# Side-chain recognition between a minibinder and TreF

The target was TreF from Twortvirinae, possibly a single domain of it: MYSNSVYKIPRYNVYHNPSKKIIKEDIDIRELVHLLFTMHEKNIIKVYPMDYGLSLLTIHVQELIKDVEAEGNIIISRTISSI

The starting binder was a helical protein of 78 residues: SDEEYEDKVDEQAEHVDFQIAVIERMGNKKMEKIKNKLEDLSNDIKEAVKAGKFKKIYKKIEKVGKEVHEELEKLKNQ

The two are predicted to dock like this:
Amino acid sequence: MYSNSVYKIPRYNVYHNPSKKIIKEDIDIRELVHLLFTMHEKNIIKVYPMDYGLSLLTIHVQELIKDVEAEGNIIISRTISSI
Amino acid sequence: SDEEYEDKVDEQAEHVDFQIAVIERMGNKKMEKIKNKLEDLSNDIKEAVKAGKFKKIYKKIEKVGKEVHEELEKLKNQ
Repeated sequence: MYSNSVYKIPRYNVYHNPSKKIIKEDIDIRELVHLLFTMHEKNIIKVYPMDYGLSLLTIHVQELIKDVEAEGNIIISRTISSI
Repeated sequence: SDEEYEDKVDEQAEHVDFQIAVIERMGNKKMEKIKNKLEDLSNDIKEAVKAGKFKKIYKKIEKVGKEVHEELEKLKNQ
């Protein structure tokens, strides 16, 4: 199989704010979505991840992350892995 | 040129995978056809990125993305 271009995979790290205690590290987008739904169900975040997944936007997960972080309790960092 | 579409394709690939994950978490059988369309698109994106065909796949992303959005809006209004 030829690969002249690198397929990029976003990875996420999730921490408590301000303590920086680790919640999850090096997770993919499916794990992140599951975690955010769980946090919403437990009232840890108020934003509802489903509202971001049902519309056509070019950066839905980035917009969701921004709104989660604005609540002040969770930090989500994003890195890119290549394969 | 194809190079100007690479970042756009990368962003949309993340969004497509995000949508698949949201639909999977919902578990709604009415959304299975939508999920299958997105999974097929995600696979097509992976192949197009490997082949460097960013402009062509971006056009498909726009088309499928619009179709999926419209179908989801209809389900919300039922």

The site on TreF combined strand residues (Tyr7, Lys8, Pro10, Tyr12, Arg78), a helical face (Ile29, Arg30, Val33, His34, Phe37) and a largely nonpolar stretch from Tyr48 to Leu64. The binder lay across it mainly through its first helix.

All structures and outcomes described here were computed, and none reflects a measured affinity. Each design was made from the best one so far, called the template.

## F18W, E24Q and M26E

For predicted binding, F18W, E24Q and M26E together were highly detrimental. In the binder's first helix, Trp18 kept most of the phenylalanine's nonpolar partners but lost target Tyr52. Gln24 gave up the salt bridge to target Arg30, and Glu26 set a charge against target Mir50's position on the nonpolar stretch. Any of these could have contributed.

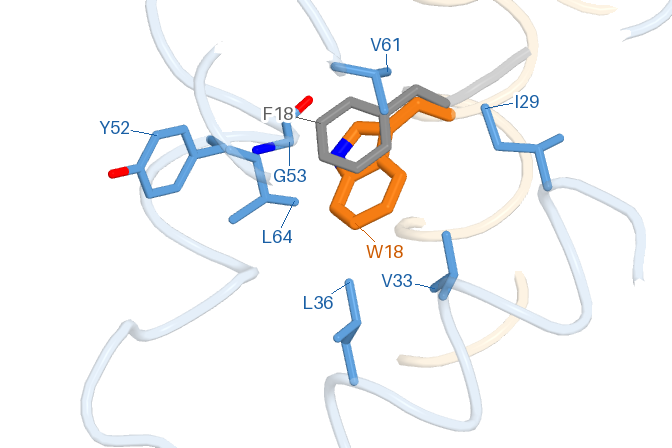
F18W beside target Ile29, Val33, Tyr52 and Val61, with the old side chain gray, the new one orange and target residues blue. Throughout, dashed lines are the polar contacts of just the one model drawn; some don't hold up in repeat predictions, and the text doesn't count them.

## V22A, R25L and H69Y

The set V22A, R25L and H69Y underperformed the template in prediction. Shortened to alanine, binder residue 22 left target Phe37 and Gly53 for Leu56. Binder Leu25 lay against target Val33, His34 and Phe37 but could not keep the salt bridge to Glu41. Tyr69, in the binder's third helix, found no lasting partner.

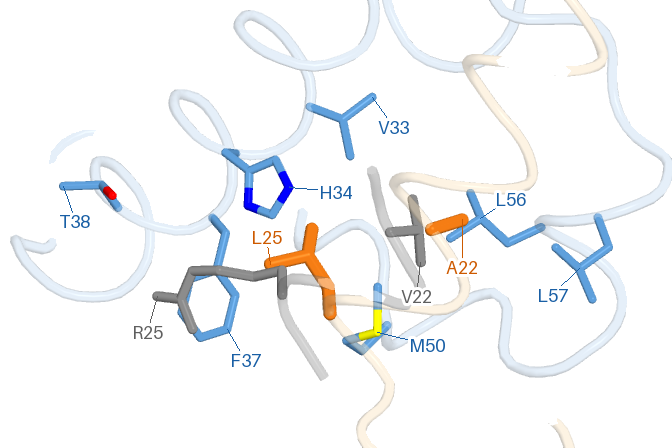
R25L and V22A with target Val33, His34, Phe37 and Leu56.

## Q12I, E14R and E73R

With Q12I, E14R and E73R present, the binder's hold was expected to loosen greatly. The complex could not be modelled reliably. Of the replaced binder residues, only Glu14 had been closely engaged, pairing with target Arg78 and hydrogen-bonding to Tyr12. Repulsion between two arginines was a plausible cause, though not an isolated one.

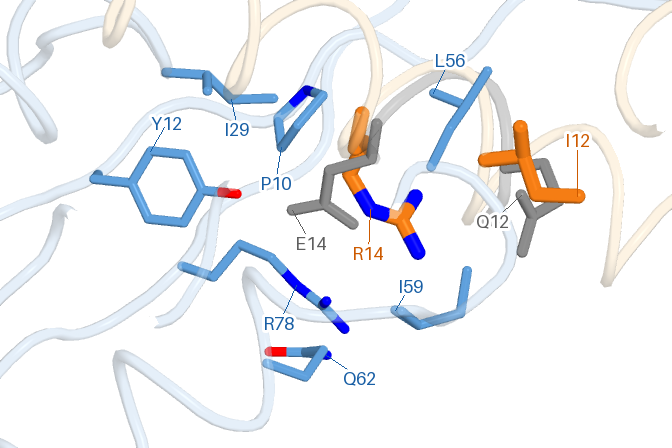
E14R and Q12I with target Pro10, Tyr12 and Arg78.

## E14D

E14D alone left a far weaker predicted binder. Binder Asp14 still touched target Pro10 but lost Tyr12, Val61 and Arg78. Aspartate carries the same charge as glutamate on a chain one methylene shorter, so this position appeared to demand reach as well as charge.

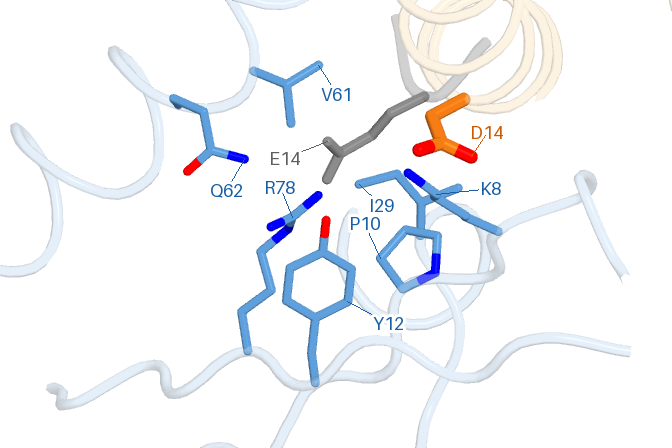
E14D with target Pro10, Tyr12, Val61 and Arg78.

## V22N

As far as modelled binding went, V22N was detrimental. Like alanine before it, binder Asn22 exchanged target Phe37 and Gly53 for Leu56, and salt bridges to target Lys8 and Glu41 lapsed, although one formed to Arg30. A polar amide probably suited these hydrophobic surroundings less well than valine.

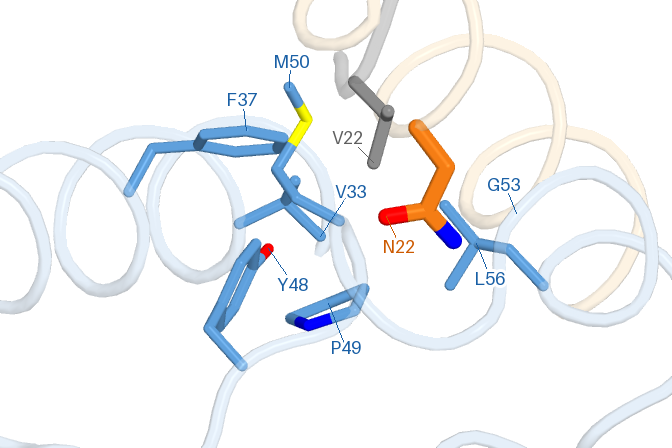
V22N among target Phe37, Gly53 and Leu56.

## L72R

In computed standing, L72R roughly matched the template. From the binder's third helix, Arg72 rested on target Leu54 and hydrogen-bonded to its backbone. Salt bridges to target Lys8 and Arg30 disappeared elsewhere, perhaps cancelling the gain, and the substitution was not kept.

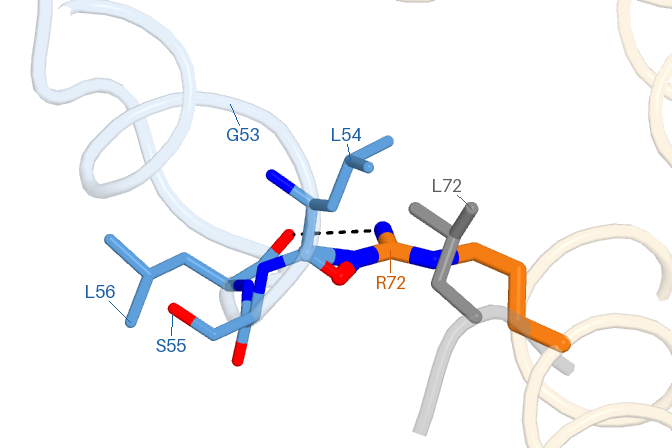
L72R near target Gly53, Leu54 and Ser55.

## D10H, E11D, A21K and K50E

Once D10H, E11D, A21K and K50E were introduced, the predicted grip slackened sharply. No dependable binding arrangement emerged. In the template, binder Asp10 had paired with target Lys8, and binder Ala21 had sat against target Arg30 and Val33, where lysine may have brought both crowding and repulsion.

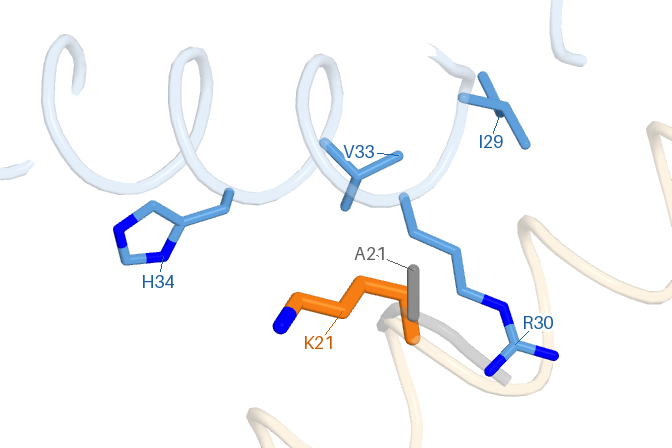
A21K with target Ile29, Arg30, Val33 and His34.

## R25E

R25E made a stronger predicted binder, which became the template. Binder Glu25 gave up arginine's salt bridge to target Glu41 but stayed on Phe37 and gained packing and a hydrogen bond with His34. Binder His15 and Gln19 also bonded to the backbone of target Ser55. The new interactions apparently outweighed the lost ion pair.

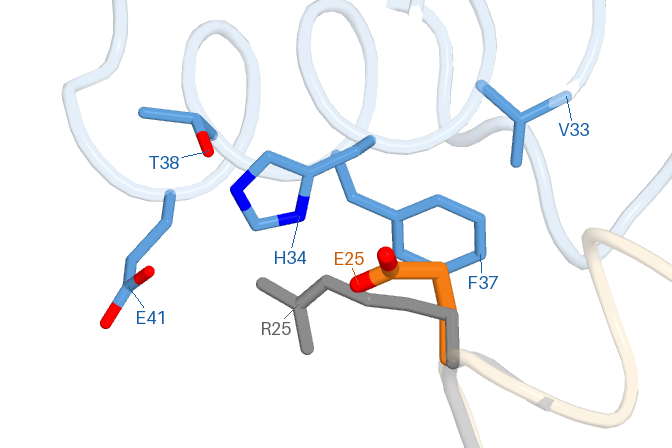
R25E with target His34, Phe37 and Glu41.

## D10F, V22I, M26F and S42R

For computed binding, D10F, V22I, M26F and S42R were jointly beneficial, and all were carried forward. The binder shifted on the site. Its Phe10 traded a salt bridge for packing against target Tyr7 and Lys8, and its Ile22 met target Val33, Leu56 and Leu57. Its Phe26 reached beyond target Met50 to Phe37, Tyr48, Gly53 and Leu56.

Broader hydrophobic burial was the likely benefit, though no single substitution could be credited. Arg42, in the binder's second helix, came close to the like charge of target Arg30.

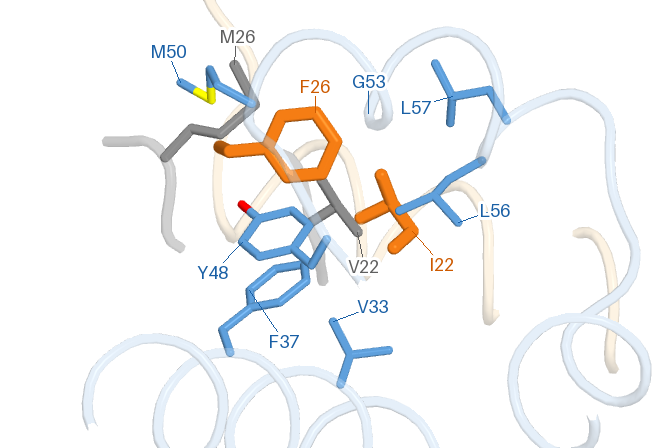
V22I and M26F among target Val33, Phe37, Tyr48, Met50 and Leu56.

## E24D, R42S, V49Y and K50H

The combination E24D, R42S, V49Y and K50H fell short of the template in prediction. Binder Ser42 removed the like-charge approach, and binder Tyr49 spread across target Val6, Tyr7 and Lys8, while its neighbour His50 made no stable contact. The shorter binder Asp24, however, lost the salt bridge to target Arg30, which may have outweighed any gains.

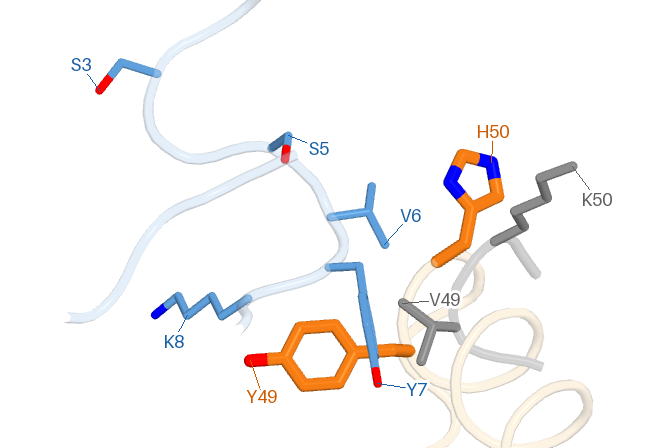
V49Y and K50H beside target Ser3, Val6, Tyr7 and Lys8.

## E6D, A21E, E25S and K50E

With E6D, A21E, E25S and K50E in place, the modelled hold weakened drastically. The binder could not be placed with confidence. The substitutions altered its partners for target Lys8 and His34, and again put a long, charged side chain in place of its small Ala21. K50E also recurred, so the cause remained ambiguous.

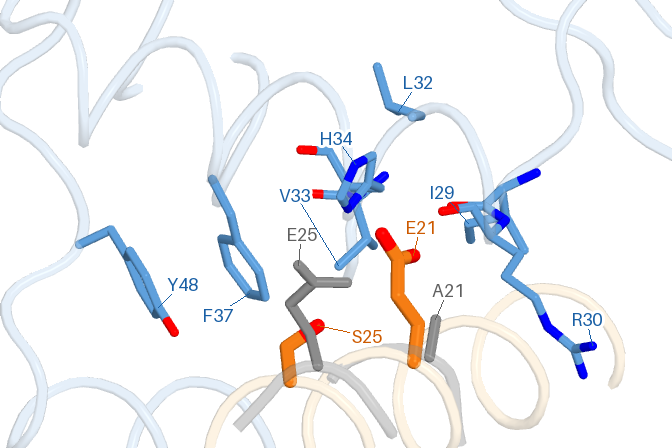
A21E and E25S, laid onto the template's pose, with target Arg30, Val33, His34 and Phe37.

## I45L

I45L gave an about equally good predicted binder and was not retained. Either isomer, on the binder's second helix, only grazed target Tyr7, so branching probably mattered little.

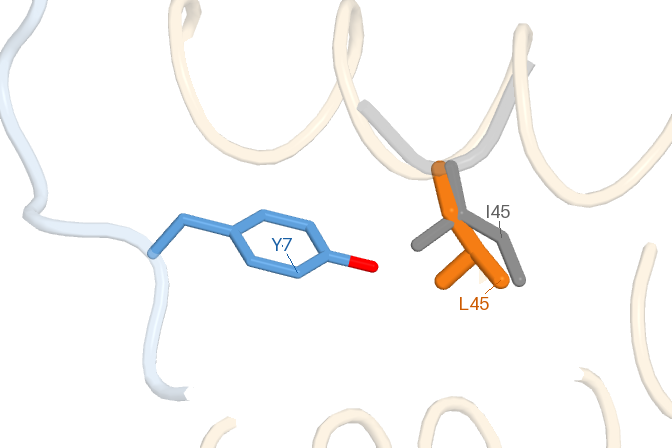
I45L beside target Tyr7.

## A51T

In terms of expected binding, A51T was neutral. Binder Thr51 brushed target Met1 and Ser3, and hydrogen bonds appeared elsewhere to target Ser3 and Ser5. These contacts near the chain end seemed to add little, and the template stood.

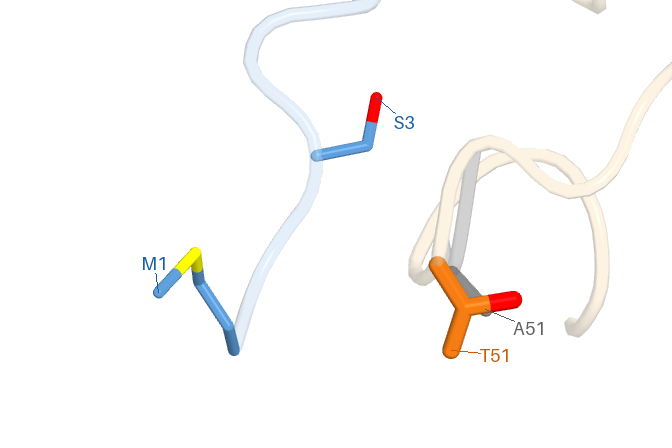
A51T near target Met1 and Ser3.

## L75V

L75V was computed to stand about level with the template. Val75 and Leu72 of the binder's third helix both settled against target Leu54, without evident benefit, and the template was unchanged.

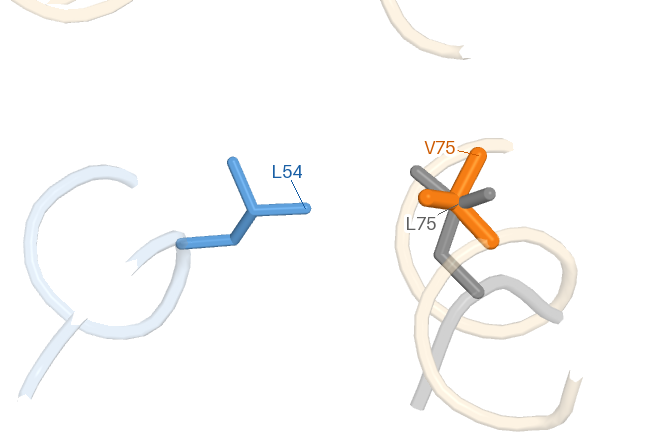
L75V beside target Leu54.

## K8L, M31L and L75V

When K8L, M31L and L75V were combined, the predicted hold tightened, and this design became the template. Binder Leu8 had no persistent target contact, Leu31 in the binder's loop kept methionine's partners (target Leu54 and Leu57), and binder Val75 only skimmed target Leu54. Binder Ile22 gained target Gly53, but the contacts did not clearly explain the improvement. Since L75V alone had been neutral, at least one of the other substitutions was presumably needed.

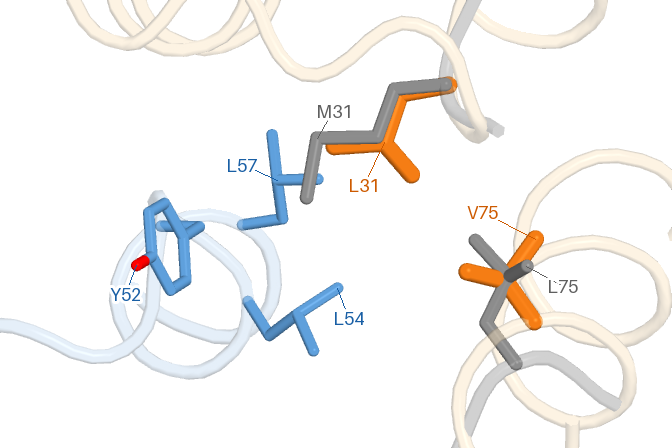
M31L and L75V with target Tyr52, Leu54 and Leu57.

## Q19N, I22L, F26R and I45E

Q19N, I22L, F26R and I45E left the binder much weaker in prediction. Its position shifted, with Asn19 bonding to the backbone of target Leu54 instead of Leu57, and binder Leu22 moving toward target Phe37 and Met50. Binder Arg26 paired with target Glu41 but surrendered much of the aromatic ring's packing, while binder Glu45 withdrew from target Tyr7. The new salt bridge seemingly could not repay the disrupted nonpolar fit.

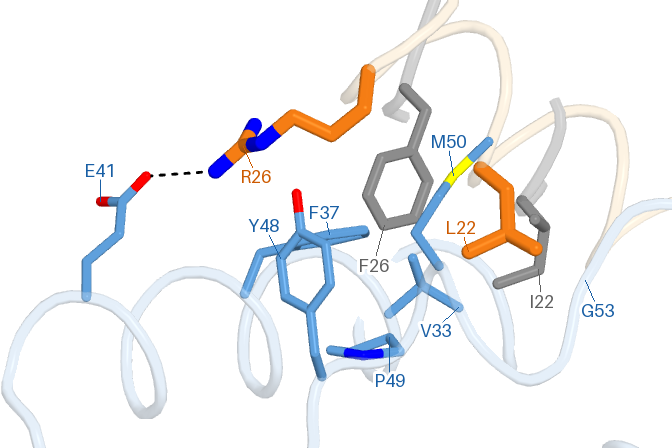
I22L and F26R with target Phe37, Glu41, Pro49 and Met50.

## F10Q, F18L and Q19W

For modelled affinity, F10Q, F18L and Q19W were severely detrimental. The binder again shifted, and its Leu18 retained only target Ile29 and Val61 from the cluster that phenylalanine had covered. Binder Gln10 hydrogen-bonded to the target backbone at Val6 and Lys8, as binder Trp19 did at Gly53, but these bonds apparently did not compensate.

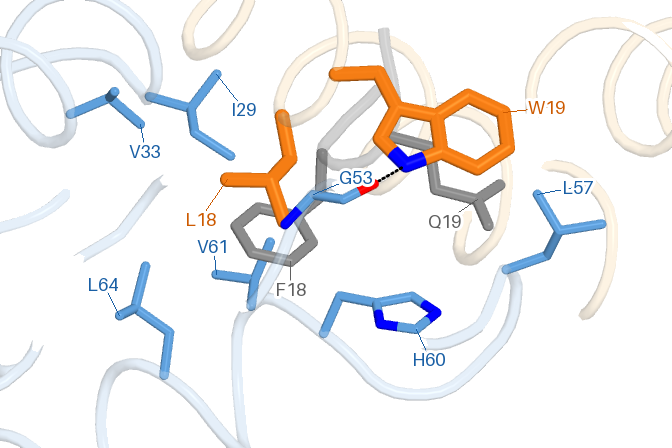
F18L and Q19W among target Ile29, Gly53, Leu57 and Val61.

## The resulting complex

The best design combined K8L, D10F, V22I, R25E, M26F, M31L, S42R and L75V. It ranked far above the start in prediction, with a confidently modelled interface.

Its sequence was: SDEEYEDLVFEQAEHVDFQIAIIEEFGNKKLEKIKNKLEDLRNDIKEAVKAGKFKKIYKKIEKVGKEVHEELEKVKNQ

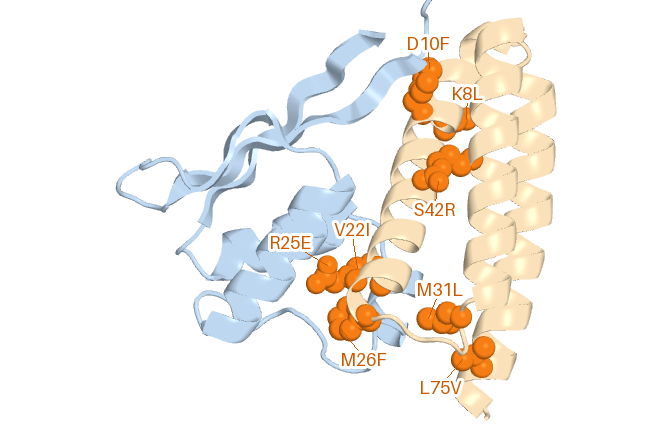
The whole final complex, with TreF pale blue, the binder pale orange and side chains differing from the start as orange spheres.

## What TreF asked of a binder

The predictions favored an interface carried by the binder's first helix. Its nonpolar face placed Phe18 against target Ile29, Val33, Val61 and Leu64, followed by a small Ala21, a branched Ile22 and an aromatic Phe26, with binder Phe10 covering target Tyr7 and Lys8. Most of these preferences rested on grouped substitutions. The clearest evidence concerned two binder glutamates: Glu14, long enough to reach target Tyr12 and Arg78, and Glu25, which hydrogen-bonded to target His34.

The predictions disfavored shortening binder residue 14 or placing a polar amide at 22. Less certainly, they disfavored resizing residue 18, charging 21 or 26, and replacing Glu24. Extra peripheral contacts from the second and third helices brought no computed gain by themselves.